The target is the L-amino acid N-acyltransferase YncA from Actinomycetes.

Target sequence: MCGFWSFRPARPEDAEWLVELKEQAMRPDLERLGVWDRERVRQRFFDEFVPANSRVVLLDDSAAGMIAVRPEPDAQWVEHFYLHPWARGRGIGGRVLSSVLELHRDHRPFRLLVVRGSAARRLYERHGFVHEHDEGVDQVLTTVEHRRAAS

Starting minibinder sequence: MDEAERSAEFRRFLEEVRRLAERVPEVQSEAEIEAIYDEMMAILRRMRALGLSLLRREIAYNLFSEYVNRYLEKHPEYREALSRFKRRVRRLLQ

Predicted complex (target, then binder):
């Protein structure tokens, strides 16, 4: 049993602590690929962060991470899925992801970007994401119903 | 019950939870908070009785709790009461 987790809406004032969380989560993979740039990572977060699309993950009522879903006409993009180190290894990542997928489920597939070689890819694959194509250092993963032999 | 039926029942419960959660902003007393939490707990028990998984019950509660957490930001005077009711839900979801 993971700890008791829940969501709250993200607010604009969460941006600074959330960007620090993004830095920590992404730095190892981006350094491994030789493209780590702290200011670029921070600026992209501030440019992309939309509080209305974003949830803060609470674990035992303490802020533990975030996850966002950006709707587009042809896909729903799962973005900014980061957990604080103290919350990792407690089994909440899969439950948080499952919850977001169920709460947002409609006719569109889900898509996401994961850095090439990231350990997070296994979590996404367990939740029905498959590799679609590469974009630079990222891999685009998607959920695809018709790829199964059902039809 | 097959999986298609379970998914349809889950969807119906999520709509019931959404309707309940939309009443959270109208709360004006601790007694009203307790009543809304009692309704949420009753929904969770019905989901369990139909054999819906712990994960699905957690998802339903998280839809509700998102409204509660937003309400608490505007009404910190209810923090202690909400902590008590959240603990009751935690025990139910064990």
């Amino acid at each position: 049993m993971c700890g008791f987790w829940s969501f709250r809406p993200a607010r604009p004032e969460d941006a600074e602590w959330l960007v620090e969380l993004k830095e920590q989560a992404m730095r190892p993979d981006l350094e491994r690929l030789g493209v780590w740039d702290r200011e670029r990572v921070r600026q992209r977060f501030f440019d992309e962060f939309v509080p209305a699309n974003s949830r803060v993950v609470l674990l035992d009522d303490s802020a533990a991470g975030m996850i966002a879903v950006r709707p587009e006409p042809d896909a729903q993009w799962v973005e900014h899925f980061y957990l604080h180190p103290w919350a990792r290894g407690r089994g909440i990542g899969g439950r948080v992801l499952s919850s977001v997928l169920e709460l947002h489920r409609d006719h569109r597939p889900f898509r996401l970007l994961v850095v090439r070689g990231s350990a997070a890819r296994r979590l996404y694959e367990r939740h029905g994401f498959v590799h679609e194509h590469d974009e630079g250092v990222d891999q685009v993963l998607t959920t695809v119903e018709h790829r199964r032999a059902a039809s | 019950m097959d999986e298609a039926e379970r998914s349809a029942e889950f969807r119906r419960f999520l709509e019931e939870v959404r309707r309940l959660a939309e009443r959270v902003p109208e709360v004006q007393s601790e007694a009203e908070i307790e009543a809304i939490y009692d309704e949420m707990m009753a929904i969770l028990r019905r989901m369990r009785a139909l054999g819906l998984s712990l994960l699905r019950r957690e998802i339903a509660y998280n839809l509700f709790s998102e409204y509660v957490n937003r309400y608490l930001e505007k009404h910190p005077e209810y923090r202690e009461a909400l902590s008590r009711f959240k603990r009751r839900v935690r025990r139910l979801l064990q």

Every structure and binding outcome here comes from computation, not from measurement.

## Round 1

Briefly: what do R11Y and S65V do to the starting design's binding?

Result: Essentially no effect is predicted, so the starting design remains the incumbent.

The binder's R11, on helix 1, makes a salt bridge and a backbone hydrogen bond with target E102, but lies near the similarly positive target R105. Tyrosine gives up the salt bridge, escapes that repulsion and still hydrogen-bonds to E102, so gains and losses may cancel. On helix 3, V65 only grazes target F7, much as serine does.

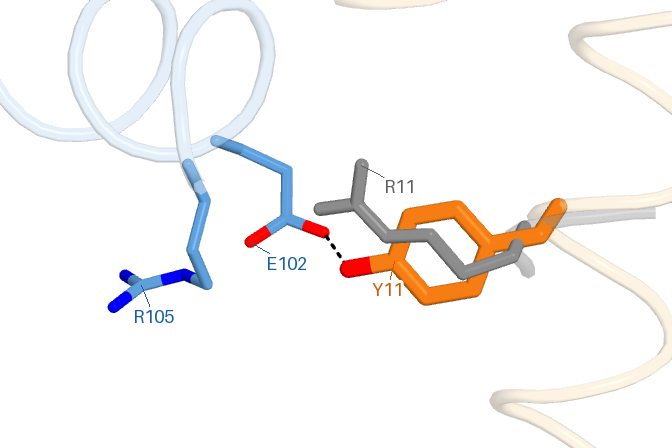
R11Y near target E102 and R105, with the old side chain gray, the new one orange and target residues blue. Throughout, dashed lines are the polar contacts of just the one model drawn; only those that persist from model to model count as bonds in the text.

## Round 2

Is the pair L54R and R70G harmful or helpful?

Result: Helpful, according to the prediction. Both substitutions enter the new incumbent.

The local contacts hardly explain this. On helix 3, R54 brings a positive charge near target R95, while G70 gives up most of arginine's contact with target P9. Elsewhere, though, binder E66 now touches target R8, binder N69 hydrogen-bonds to target S6, and binder K86 meets target F4, although binder R90 loses its salt bridge to target D61. The binder may be settling better against the target's first strand.

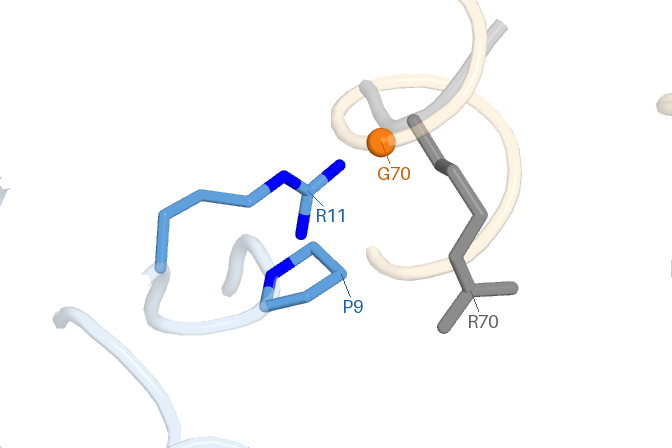
R70G beside target P9 and R11.

## Round 3

What would you expect from applying R56E, E58V and L63Y to the incumbent?

Result: Expect much weaker binding. The incumbent stays.

Binder position 56 has no lasting target contact either way. V58 rests against target W5 but cannot make glutamate's salt bridge to target R95. Y63 touches target L103 as leucine does, with a bulkier, more polar group, and binder N62 loses its contact with target F7. The missing charge and the added bulk are both plausible causes.

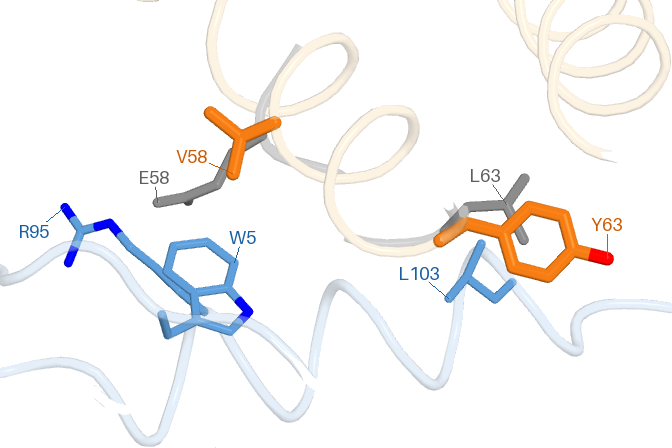
E58V and L63Y with target W5, R95 and L103.

## Round 4

In short, how do E3Y, E58F and E66D affect binding?

Result: They are predicted to impair it severely, and none is kept.

The binder can no longer be placed reliably, so only the old contacts can guide us. Binder E3 has no steady partner, but E58 pairs with target R95, and E66 lies across target F7, R8 and P9 to form a salt bridge with R55. Phenylalanine removes a charge, while aspartate keeps one but may be too short to deliver it.

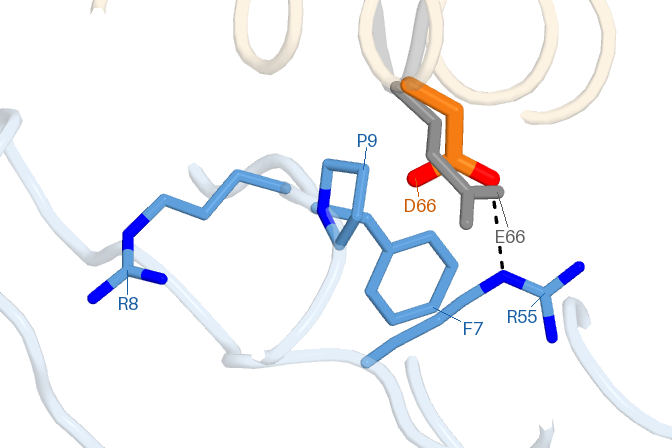
E66D with target F7, R8, P9 and R55.

## Round 5

Do L63V, E66N and L93A hurt or help?

Result: They hurt badly in the model, so the incumbent holds.

The binder's smaller V63 still reaches target L103. N66 keeps the contacts with target F7, R8 and P9, but, being short and neutral, loses R55. On helix 4, A93 gives up a faint touch on target F4, and binder V89 loses F4 too. The broken salt bridge to R55 is a likely contributor, though it is not isolated.

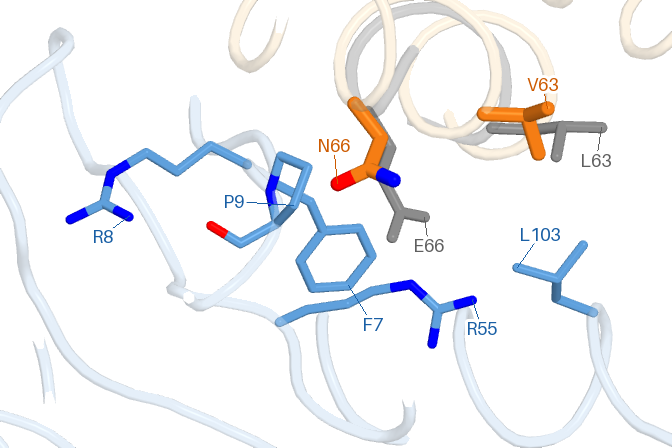
E66N and L63V with target F7, R8, P9, R55 and L103.

## Round 6

What should happen if the binder receives Y61F, N62Q and S65I?

Result: Expect stronger binding. All three are carried forward in the new incumbent.

These helix 3 positions face the stretch from target F4 to F7. F61 keeps the contact with F4 while shedding a hydroxyl. Q62, one methylene longer than asparagine, hydrogen-bonds to the backbone of W5 and F7 and also lies against S6. I65 makes firm contact with S6, which serine merely brushes. An amide suits the exposed backbone of a strand, making Q62 an attractive explanation, but the credit belongs to the set.

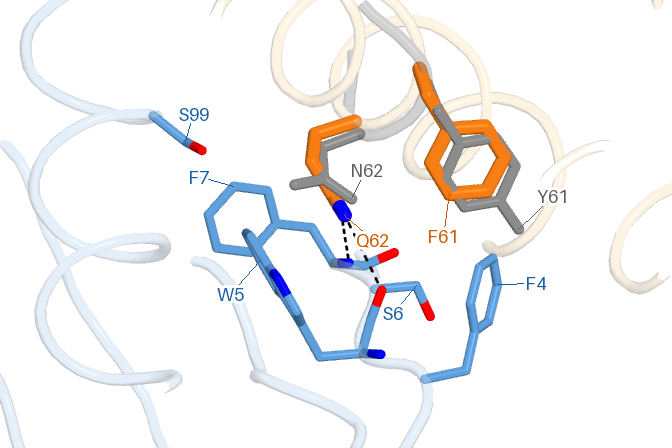
N62Q and Y61F with target F4, W5, S6 and F7.

## Round 7

Briefly: what do R11N, L63M and E66L mean for binding?

Result: They impair predicted binding and are dropped.

The binder's short N11 no longer holds target E102, while M63 maintains contact with target L103. L66 touches the same target residues as glutamate, including R55, but cannot form a salt bridge. Nonpolar contact at 66 may be an incomplete replacement for charge, although the loss at 11 could also account for the decline.

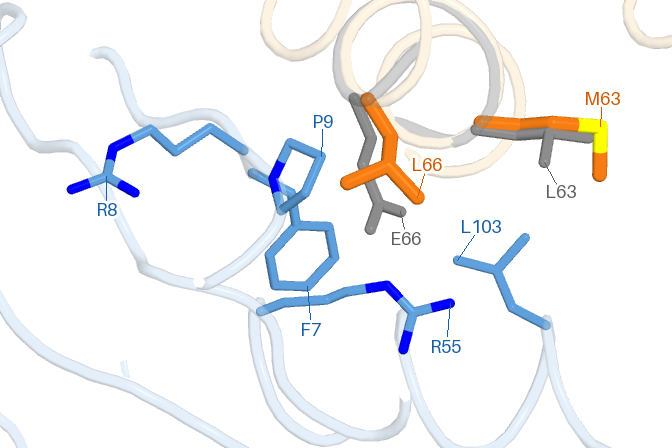
E66L and L63M with target F7, R8, P9, R55 and L103.

## Round 8

Are R6A, K74E and R90K harmful or helpful?

Result: Neither, the prediction suggests. The incumbent is unchanged.

Binder positions 6 and 74 make no steady target contact before or after, which probably explains why even a charge reversal passes unnoticed. On helix 4, K90 lies against target F4 as arginine does, offering a similarly long, flexible side chain.

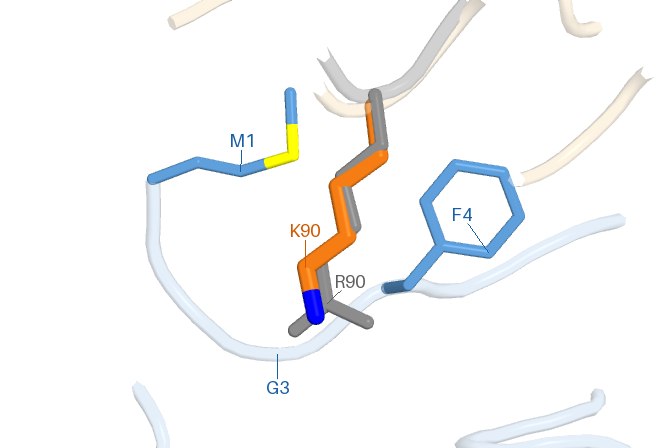
R90K near target M1, G3 and F4.

## Round 9

What would you expect of E66V, E80P and R90K together?

Result: Expect weaker binding, so the incumbent stands.

Binder K90 again touches target F4, and it appears tolerated in round 8. V66 keeps target F7, R8 and P9 but loses R55 altogether, which makes it a natural suspect. P80 is away from the interface, yet a proline could disturb helix 4, so some doubt remains.

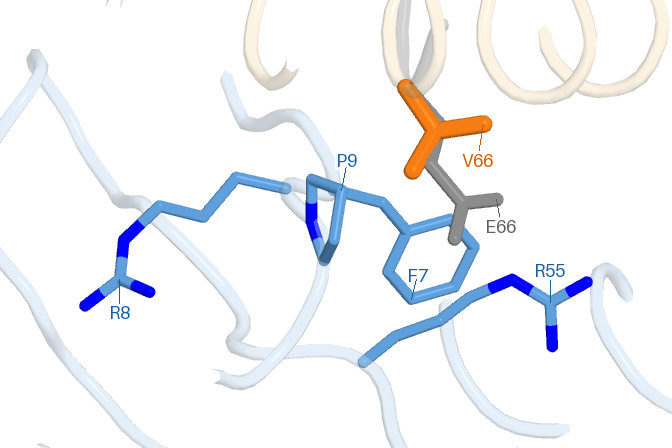
E66V with target F7, R8, P9 and R55.

## Round 10

What do E58R, I65P and K86R do to binding?

Result: Impair it, and drastically, as modelled. All are discarded.

No dependable binding arrangement emerges. In the incumbent, binder E58 now hydrogen-bonds to target W5, and arginine would put a positive group in place of that acceptor. Proline at 65, where isoleucine meets target S6, could kink the main binding helix. K86R looks milder, since it keeps the charge that pairs with target D61.

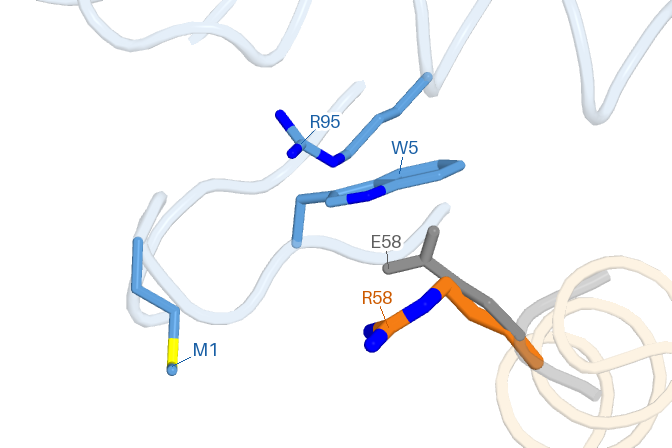
E58R near target M1, W5 and R95.

## Round 11

Is the combination E58D, F61W and N69F a harm or a help?

Result: A large harm is predicted, and the incumbent remains.

The binder's shorter D58 loses target W5 and only skims R95. W61 touches target F4 and S6, while binder I65 loses S6, perhaps crowded out. F69 contacts target R8 and L58 but cannot make asparagine's hydrogen bond to the backbone of F7. Extra aromatic surface seems a poor trade for these hydrogen bonds.

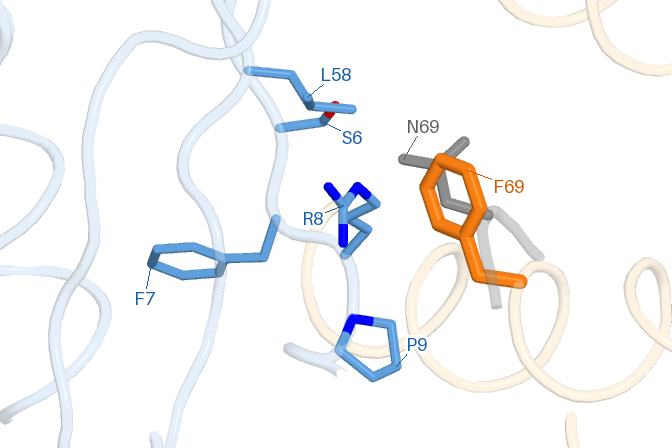
N69F with target S6, F7, R8, P9 and L58.

## Round 12

What would follow from R11W, Q62M and E73I?

Result: Expect far weaker binding. None is retained.

Binder W11 scarcely reaches target E102. M62 still lies against target W5 and S6 but lacks the amide that bonds to the strand's backbone. I73 touches target R8 and R11, giving up glutamate's salt bridge with the latter. Binder E58 also loses target W5. Each substitution removes a polar interaction, and the losses probably add up.

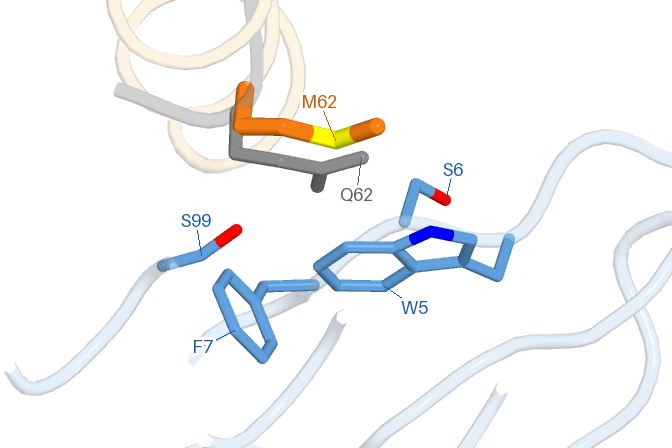
Q62M with target W5, S6, F7 and S99.

## Round 13

Briefly: how does binding respond to F10L and L82E?

Result: It is predicted to weaken, so the incumbent stays.

Binder L10 still rests against target E102, and position 82 has no steady target contact either way. The contacts therefore leave the decline unexplained. Leucine may cover less surface than the ring, or a charge at 82 may unsettle the binder's own packing.

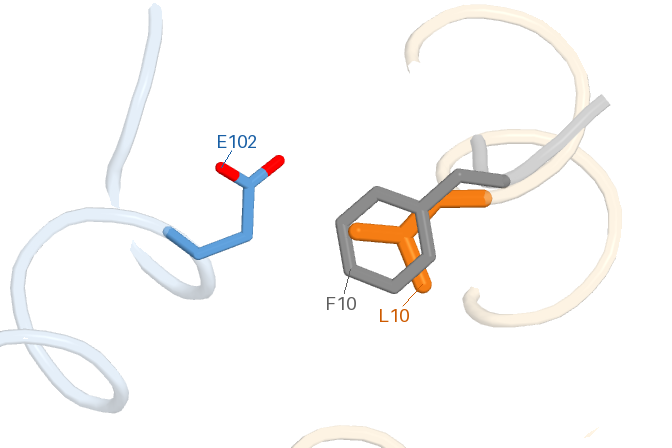
F10L beside target E102.

## Round 14

Do F10H, L14V and E58L harm or help?

Result: They do substantial harm in the prediction and are set aside.

The binder's more polar H10 loses target E102, while position 14 stays off the interface. L58 touches target W5 but cannot hydrogen-bond to it. Valine, phenylalanine, arginine, aspartate and leucine at 58 all accompany large declines. That suggests glutamate's reach and charge matter together, although other substitutions are always present.

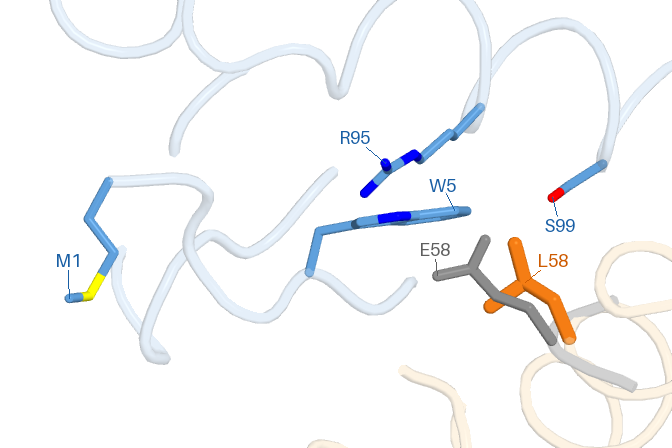
E58L near target M1, W5, R95 and S99.

## Round 15

What would you expect if I59H, E66W and R90L were applied?

Result: Expect much weaker binding. The incumbent is kept.

The model finds no convincing placement. Binder I59 normally nestles against S99, E102 and L103 on a target helix, where a polar ring may fit poorly. W66 replaces the partner of target R55 with uncharged bulk, and L90 shortens a side chain that meets target F4. Their separate effects cannot be told apart.

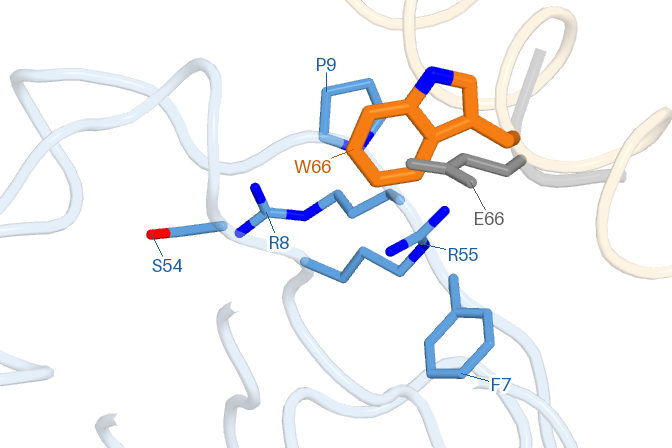
E66W with target F7, R8, P9, S54 and R55.

## What the predictions favor

The best design is the incumbent from round 6, carrying L54R, Y61F, N62Q, S65I and R70G. It is predicted to bind far better than the starting design, with a confidently modelled interface.

Final sequence: MDEAERSAEFRRFLEEVRRLAERVPEVQSEAEIEAIYDEMMAILRRMRALGLSRLRREIAFQLFIEYVNGYLEKHPEYREALSRFKRRVRRLLQ

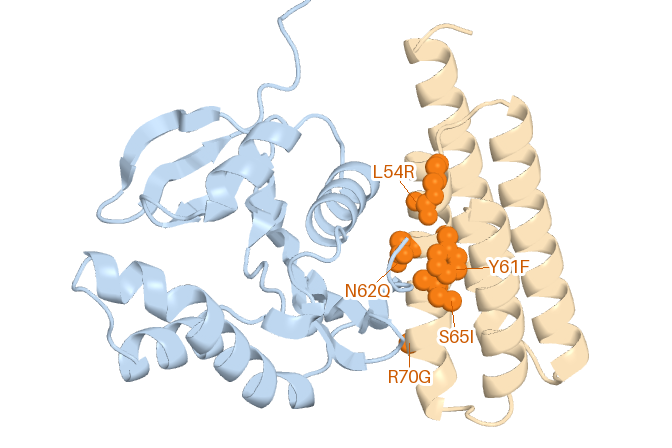
The final complex, with the target pale blue, the binder pale orange and side chains that differ from the start as orange spheres.

The predictions favor an unbroken helix 3 with well-placed polar groups along the target's first strand. Amides at binder Q62 and N69 bond to its backbone. Binder glutamates at 58, 66 and 73 engage target W5, R55 and R11, respectively.

Around these, the favored design has nonpolar side chains: binder F61 and V89 against target F4, I65 against S6, and I59 and L63 against L103. On helix 1, binder F10 rests on target E102, and position 11 seems to need a long hydrogen-bonding side chain, either arginine or tyrosine. Binder positions 6 and 74 appear tolerant, and 90 accepts lysine.

The modelled outcomes argue against shortening or neutralizing binder E58 and E66, trading the amides for hydrophobic groups, or placing proline within helix 3. Because every round combines substitutions, these preferences for individual positions remain inferences.